Side-chain changes in a nanobody designed against a bacterial receiver domain

The target, a bacterial cyclic-phosphate processing Receiver domain-containing protein: MKLWLDDVRPAPPGWVQARTIEEAQRWLVTGEVEEASLDHDLGVEQPDGRALVRWMAQTGHWPKHRPVVHSMNPVGRMYMEGVIERYFGKRPEDA

The starting nanobody (VHH): QVQLQESGGGLVQPGGSLRLSCAASGTIISTDPLGWYRQAPGKERELVASIIDSGSTYYAESVEGRFTISRDNVKNTLYLQMNSLKPEDTAMYYCRDYITKSWGQGTQVTVSS

Backbone model:
């Protein structure tokens, strides 16, 4: 499946919408997520997308393919892309 | 320890309907992501539908609009309503609890004229 994490913008056709980190995590633990596109800003009442990429690195629950970041927040994008670049496809060896 | 037992399979004509059940014991499934898979002879097991605790669902493209995944938390049971059945839906159907990594034993669905 293809996972779209965004609290505001609707998922493209054929993608599953997640509006929260928790929803995205529940899909990711299935092992059936092939592609993911992630926003950083998810509203003021929850953690932002940085928390999700850290969780993926810590737990090893990655999409099959390298996730992409679709955020317009340059600092958040840079952080998230840095975590993905460093840890994607690697076992959780360093917490 | 989770035990999952599928039921409700059988022989049905094309265009017919069946409802599969997956009864869980040894755990409570109300918060777990759950799924239905199927495997036809000589093919790999494939995902049919999944549900997470928020009620969000996923369906394989081949079954979307025809199949409905649901759960009854009181009965601790996962369901798959299968409508407009086609011969290509013929397979052994399995339920899965993604947290416990449990599989059921399977129930056979056969769609033939």
């Amino acid at each position: 499946m293809k996972l779209w994490l965004d609290d505001v913008r609707p998922a493209p056709p054929g993608w599953v919408q997640a509006r929260t980190i928790e929803e995205a995590q529940r899909w990711l633990v299935t092992g059936e997520v092939e592609e993911a596109s992630l926003d950083h800003d998810l509203g003021v009442e929850q953690p932002d997308g940085r928390a999700l990429v850290r969780w993926m690195a810590q737990t090893g629950h990655w999409p099959k393919h390298r996730p992409v970041v679709h955020s317009m927040n340059p600092v958040g994008r840079m952080y998230m892309e840095g975590v993905i670049e460093r840890y994607f496809g690697k076992r959780p060896e360093d917490a | 320890q989770v035990q999952l037992q599928e039921s409700g399979g059988g022989l049905v004509q094309p265009g017919g309907s069946l409802r599969l059940s997956c009864a869980a014991s040894g755990t409570i499934i109300s918060t777990d992501p759950l799924g239905w898979y199927r495997q036809a002879p000589g093919k790999e097991r494939e995902l049919v539908a999944s549900i997470i605790d928020s009620g969000s669902t996923y369906y394989a493209e081949s079954v979307e609009g025809r199949f409905t995944i649901s759960r009854d938390n009181v009965k601790n049971t996962l369901y798959l309503q299968m409508n407009s059945l086609k011969p290509e839906d013929t397979a052994m159907y399995y339920c899965r609890d993604y947290i416990t990594k449990s599989w059921g034993q399977g129930t056979q669905v056969t769609v033939s004229s």

The site centered on a target helix carrying Glu23, Arg26, Trp27 and Thr30, with strand residues Met1 and Val16 and loop residue Glu32 nearby. In the starting binder, CDR2 covered the target's Glu23, Arg26, Trp27, Met1 and Val16. Pro33 of CDR1 lay against Arg26, Tyr98 of CDR3 against Thr30, and framework residues Tyr37 and Leu47 against Glu32. Numbering is sequential along each chain, with no antibody scheme applied.

All structures and binding outcomes here were predicted by computer, and none was measured. Each mutant was built on and compared with the reference, the best design up to that point. Replacements are always in the binder.

1. Y58P changed a CDR2 tyrosine that rested on the target's Met1, Val16 and Trp27. The mutant was far less likely to bind, by the model, and was discarded. No reliable pose emerged. Proline has little reach and restricts the backbone, so it probably could not cover the hydrophobic patch that the aromatic ring had occupied.

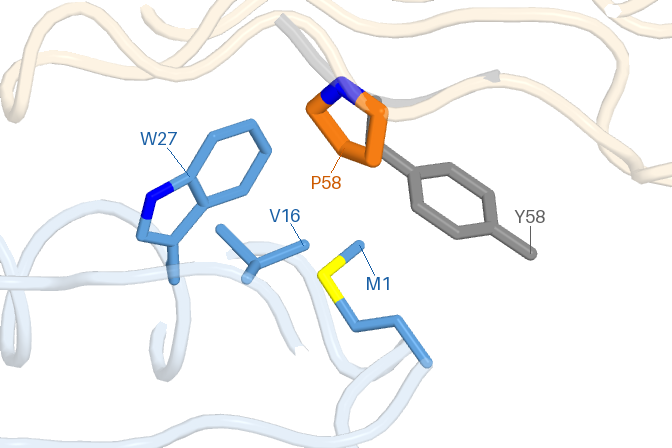
Y58P overlaid on the reference pose near target Met1, Val16 and Trp27, with the old side chain gray, the new one orange and target residues blue. The close-ups each come from a single predicted structure, whose polar contacts are dashed; only those that persist from model to model count as bonds in the text.

2. S54P replaced a CDR2 serine that hydrogen-bonded to the target's Glu23. This was computed to be unfavorable and was not kept. Pro54 had no consistent target contact, and binder Ser56 came away from Trp27, although the backbone of binder Ile52 gained a hydrogen bond to Arg26. Losing the hydroxyl with no new side-chain contact in exchange may explain the cost, along with a shift in the loop.

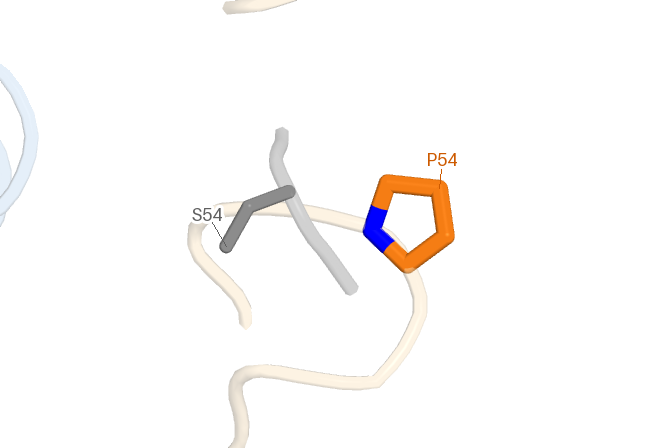
S54P, with the earlier binder overlaid on the new pose and no target residue near enough to be drawn.

3. I52R + S56Y altered two CDR2 residues. Ile52 had leaned on the target's Arg26 and Trp27, while Ser56 hydrogen-bonded to Glu23 and touched Trp27. By the score, the pair was greatly inferior, and the reference stood. The model could not place this binder with confidence. An arginine facing target Arg26 could be repelled, and a tyrosine could crowd the serine's space, but this mutant could not separate those effects.

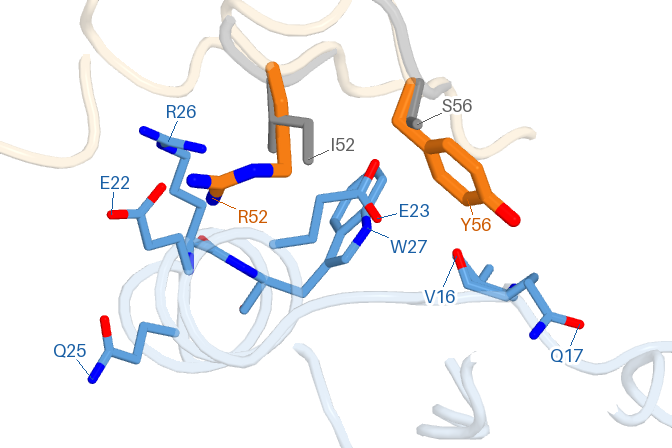
I52R + S56Y overlaid on the reference pose, with target residues including Glu23, Arg26 and Trp27.

4. D53Y + S56H exchanged the CDR2 aspartate that formed a salt bridge with target Arg26, together with the serine beside Glu23 and Trp27. The combination was computed to be strongly unfavorable and was dropped. It gave no dependable complex to inspect. Both replacements put rings where short side chains had been, so crowding was plausible at either position.

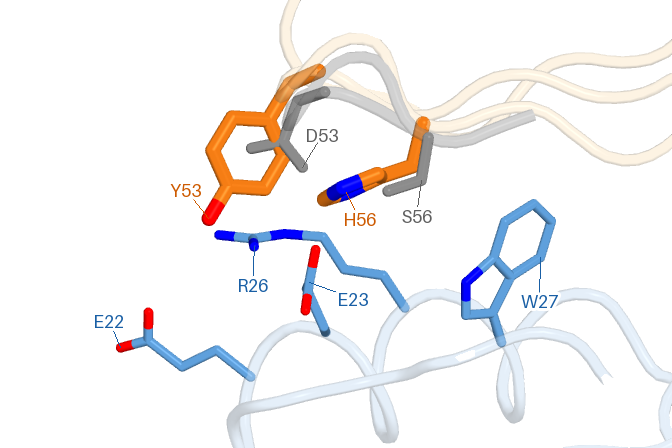
D53Y + S56H overlaid on the reference pose beside target Glu22, Glu23, Arg26 and Trp27.

5. S50G + D53P changed a CDR2 serine that only grazed target Trp27, and the aspartate paired with Arg26. This mutant was more likely to bind, by the model, and became the reference. Gly50 remained marginal to Trp27, while Pro53 lay against Arg26. Binder Pro33 gained contact with Thr30 and Ser54 settled against Glu23, whereas Ser56 lost its hydrogen bond to Glu23 and its packing with Trp27. The salt bridge from position 53 was evidently dispensable. The loop may have seated better on the helix, though neither replacement could be credited alone.

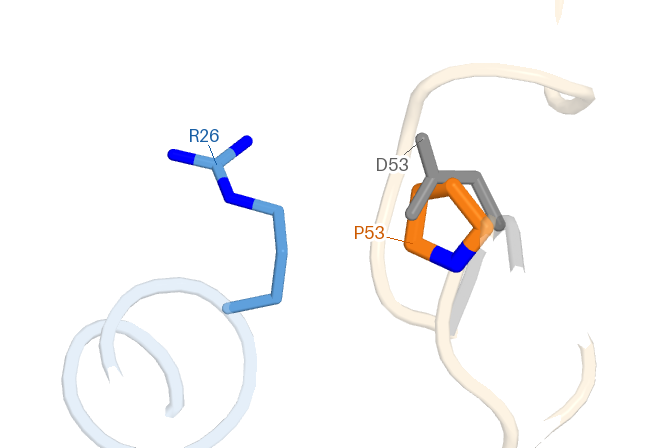
D53P beside target Arg26.

6. Y58L put a branched aliphatic residue in place of the tyrosine covering target Met1, Val16 and Trp27. The result was far inferior by the score, so Tyr58 stayed. No trustworthy pose was found. Since leucine is hydrophobic too, the patch seemed to need something more specific, probably the length and flat face of an aromatic ring.

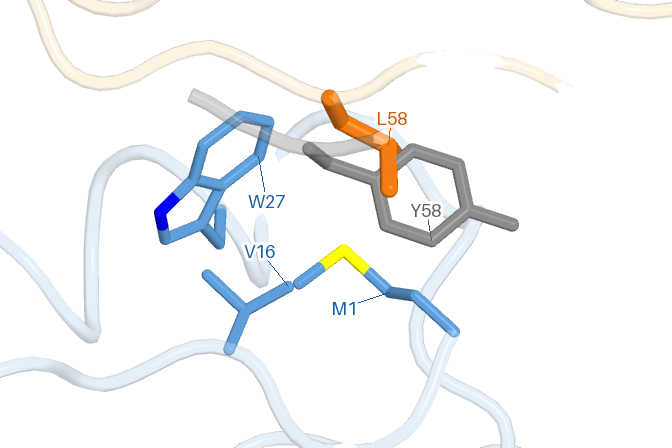
Y58L with target Met1, Val16 and Trp27.

7. T57S removed a methyl group from a CDR2 residue that just brushed target Val16 and Trp27. The change was computed to be roughly neutral, and the reference kept its threonine. Ser57 still had only a glancing contact with Trp27. The methyl group apparently contributed little to the interface.

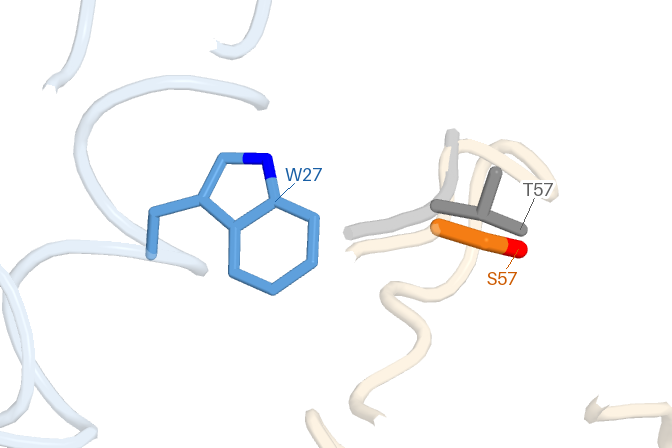
T57S near target Trp27.

8. Y98S shortened the CDR3 tyrosine, which in the reference lay against the target's Thr30 and Glu32. It proved superior by the score and was carried forward. Ser98 kept the contact with Thr30 but not with Glu32, and binder Arg96 gained a hydrogen bond to the backbone of Thr30. Removing the ring may have let the arginine reach that carbonyl, a good acceptor at the end of the helix.

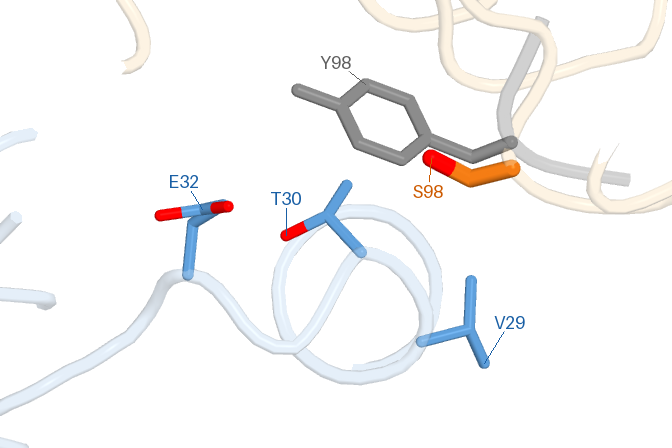
Y98S with target Val29, Thr30 and Glu32.

9. P53M replaced the CDR2 proline resting on target Arg26. The model made this mutant less likely to bind, and Pro53 was retained. Met53 also lay against Arg26, so the contacts did not explain the difference. One possibility is that proline held the loop in a useful shape, which flexible methionine could not do.

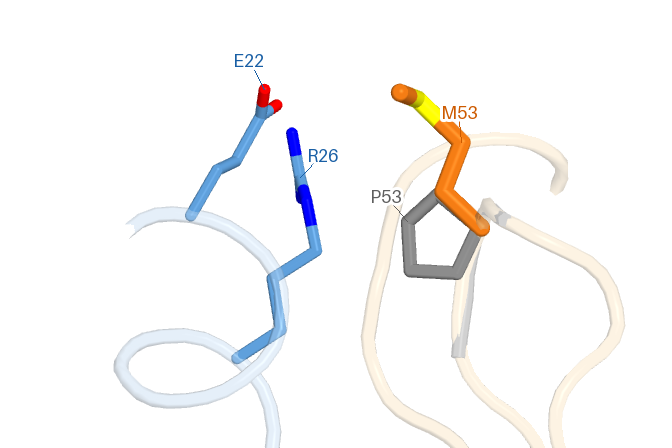
P53M near target Glu22 and Arg26.

10. S56Y, this time alone, enlarged a CDR2 serine that now only skimmed target Val16, Gln17 and Trp27. It was computed to be highly unfavorable and was rejected. The binder had no well-defined pose. A lightly contacting residue need not have free space around it, and the ring probably did not fit. This replacement might also have been enough to account for mutant 3.

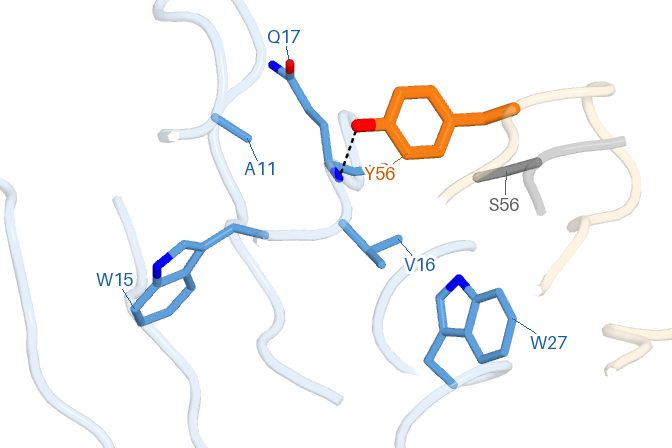
S56Y with target Ala11, Trp15, Val16, Gln17 and Trp27.

11. S56I + Y58F changed that same lightly contacting serine and removed the hydroxyl from the tyrosine on target Met1, Val16 and Trp27. The pair was inferior by the score, leaving the reference unchanged. Phe58 kept the tyrosine's partners, and Ile56 added packing against Glu23 and Trp27, so the contacts gave no obvious reason for the decline. Extra bulk at 56, the missing hydroxyl at 58, or both could have been responsible.

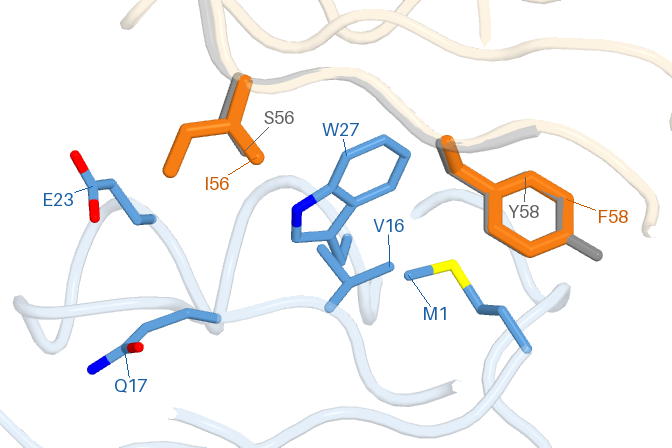
S56I + Y58F with target Met1, Val16, Gln17, Glu23 and Trp27.

12. P33G + G50L removed the CDR1 proline then lying on target Arg26 and Val29, and added a side chain to the CDR2 glycine at the edge of Trp27. Binding was much less likely, by the model, and neither replacement was kept. The docking was too uncertain to give contacts. Glycine may have loosened CDR1 and given up its packing, or leucine may have fitted poorly. The pair said little about either position alone.

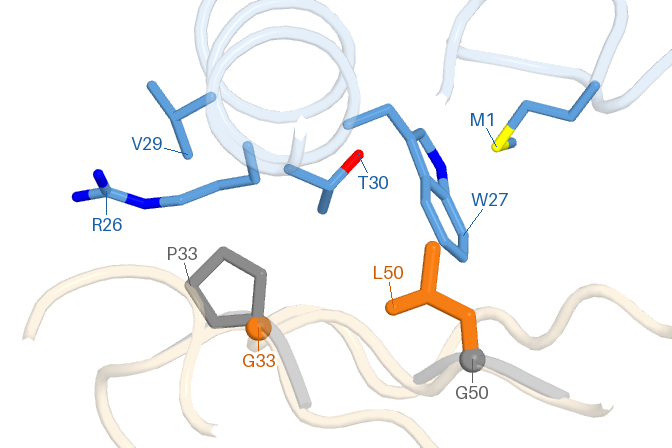
P33G + G50L overlaid on the reference pose, with target Met1, Arg26, Trp27, Val29 and Thr30.

13. P53L + Y58N replaced the proline on target Arg26 and the tyrosine on Met1, Val16 and Trp27, both in CDR2. The computed effect was very unfavorable, and the mutant was set aside. No credible pose was obtained. Small, polar asparagine seemed a poor match for the hydrophobic patch, and leucine lacked proline's rigidity. Both positions had already suffered from single replacements, so either could have contributed.

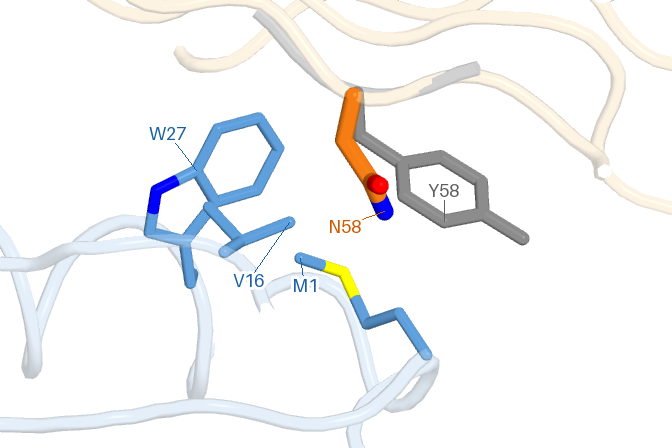
Y58N overlaid on the reference pose by target Met1, Val16 and Trp27.

14. I52V trimmed one carbon from the CDR2 isoleucine, which by now touched target Glu23 as well as Arg26 and Trp27. The score placed it below the reference, so Ile52 remained. Val52 still met Arg26 and Trp27 but no longer Glu23, and binder Ser56 regained its hydrogen bond to Glu23. The shorter side chain probably filled the space against the helix less completely, and the recovered bond did not compensate.

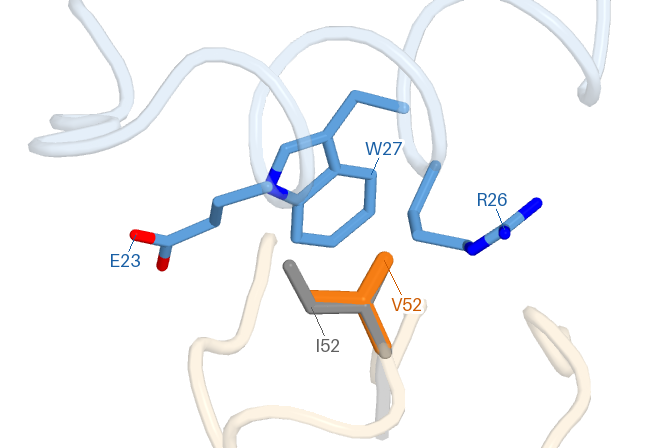
I52V against target Glu23, Arg26 and Trp27.

15. Y58F + R96W changed the tyrosine over target Met1, Val16 and Trp27, and the CDR3 arginine bonded to the Thr30 backbone. This mutant was markedly inferior by the score and went no further. Its pose could not be established. Phe58 had allowed a defined complex in mutant 11, which cast suspicion on the bulky tryptophan and the loss of the arginine's hydrogen bond. R96W was not tested alone, however.

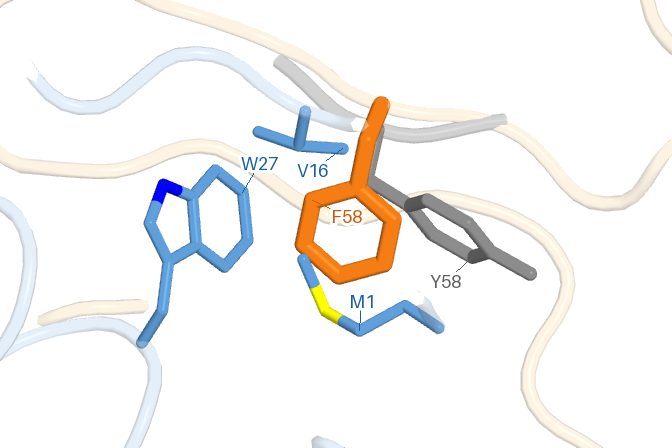
Y58F overlaid on the reference pose with target Met1, Val16 and Trp27.

16. G50I + S54E replaced the CDR2 glycine that scarcely reached target Trp27, and the serine that touched and hydrogen-bonded to Glu23. Together they were computed to be favorable, and this became the new reference. Ile50 packed against Trp27, Thr30 and Glu32. Glu54 lay along Glu23 and Arg26 and formed a salt bridge with the arginine, although it also approached the like charge of target Glu22. Binder Ile52 lost its contact with Glu23. The added packing and the ion pair plausibly outweighed these costs, in unknown shares. Position 50 could clearly hold a sizable side chain, so mutant 12 more likely reflected the loss of Pro33 or the particular shape of leucine.

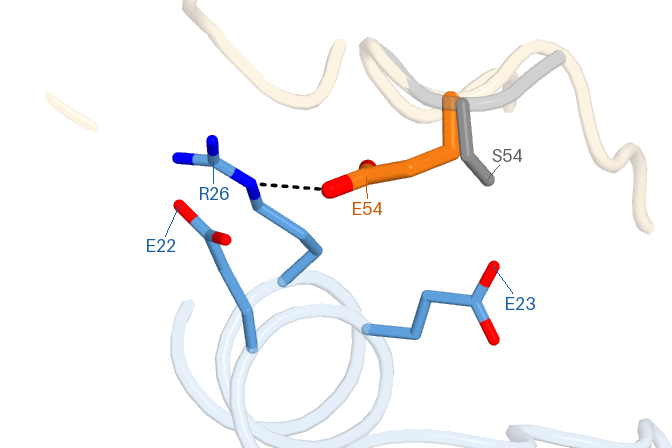
S54E with target Glu22, Glu23 and Arg26.

17. I52P put proline in place of the CDR2 isoleucine lying on target Arg26 and Trp27. The model judged it far less likely to bind, and it was not adopted. Pro52 touched Trp27 but lost Arg26, and binder Glu54 stopped packing against Glu23. As with valine, the shorter reach probably left the space underfilled, and a proline directly before Pro53 may also have distorted the loop.

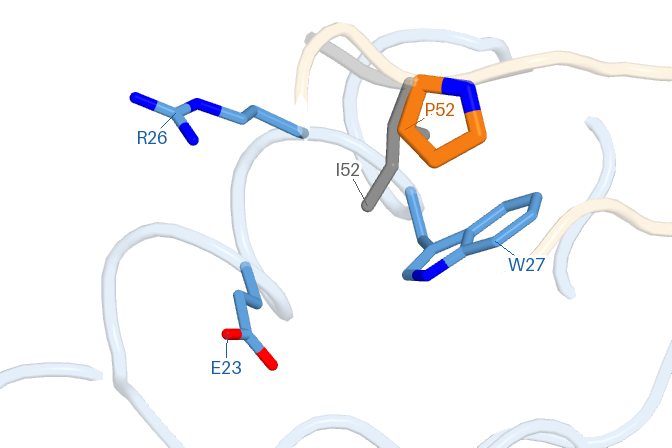
I52P with target Glu23, Arg26 and Trp27.

The best design overall was mutant 16, which differed from the start by S50I + D53P + S54E + Y98S. It was far superior to the starting nanobody by the score, and its interface was predicted with confidence.

Its sequence: QVQLQESGGGLVQPGGSLRLSCAASGTIISTDPLGWYRQAPGKERELVAIIIPEGSTYYAESVEGRFTISRDNVKNTLYLQMNSLKPEDTAMYYCRDSITKSWGQGTQVTVSS

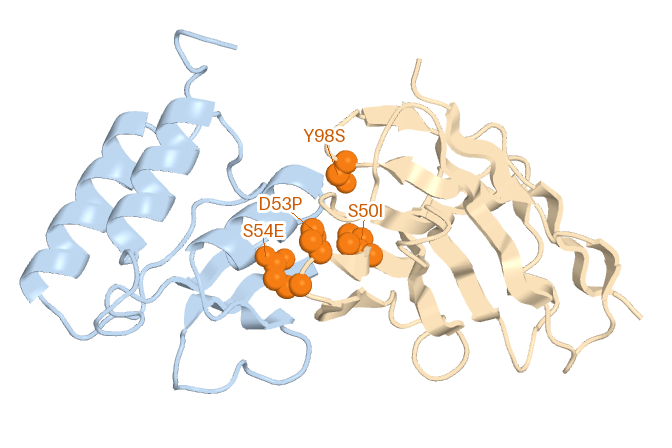
The final complex, with the target pale blue, the binder pale orange and the side chains that differ from the start as orange spheres.

For this target, the predictions favored close hydrophobic coverage of Trp27 and its neighbors. That meant an aromatic ring at binder position 58, preferably tyrosine, over Met1, Val16 and Trp27, and isoleucine at 52 against Arg26 and Trp27. Isoleucine at 50 and glutamate at 54 were favored as a pair, the first spanning Trp27, Thr30 and Glu32 and the second pairing with Arg26. Binder prolines at 33 and 53 also rested on Arg26. At the end of the helix, the model preferred a small serine at 98, with Arg96 bonded to the target's Thr30 backbone. Framework Tyr37 and Leu47 contacted Glu32 in both the starting and final designs, but were never varied.

The predictions argued against non-aromatic residues at 58, shorter side chains at 52, bulk at 56, methionine for Pro53 and proline at 54. Replacing Pro33 or Arg96 also looked risky, though that evidence came only from double mutants.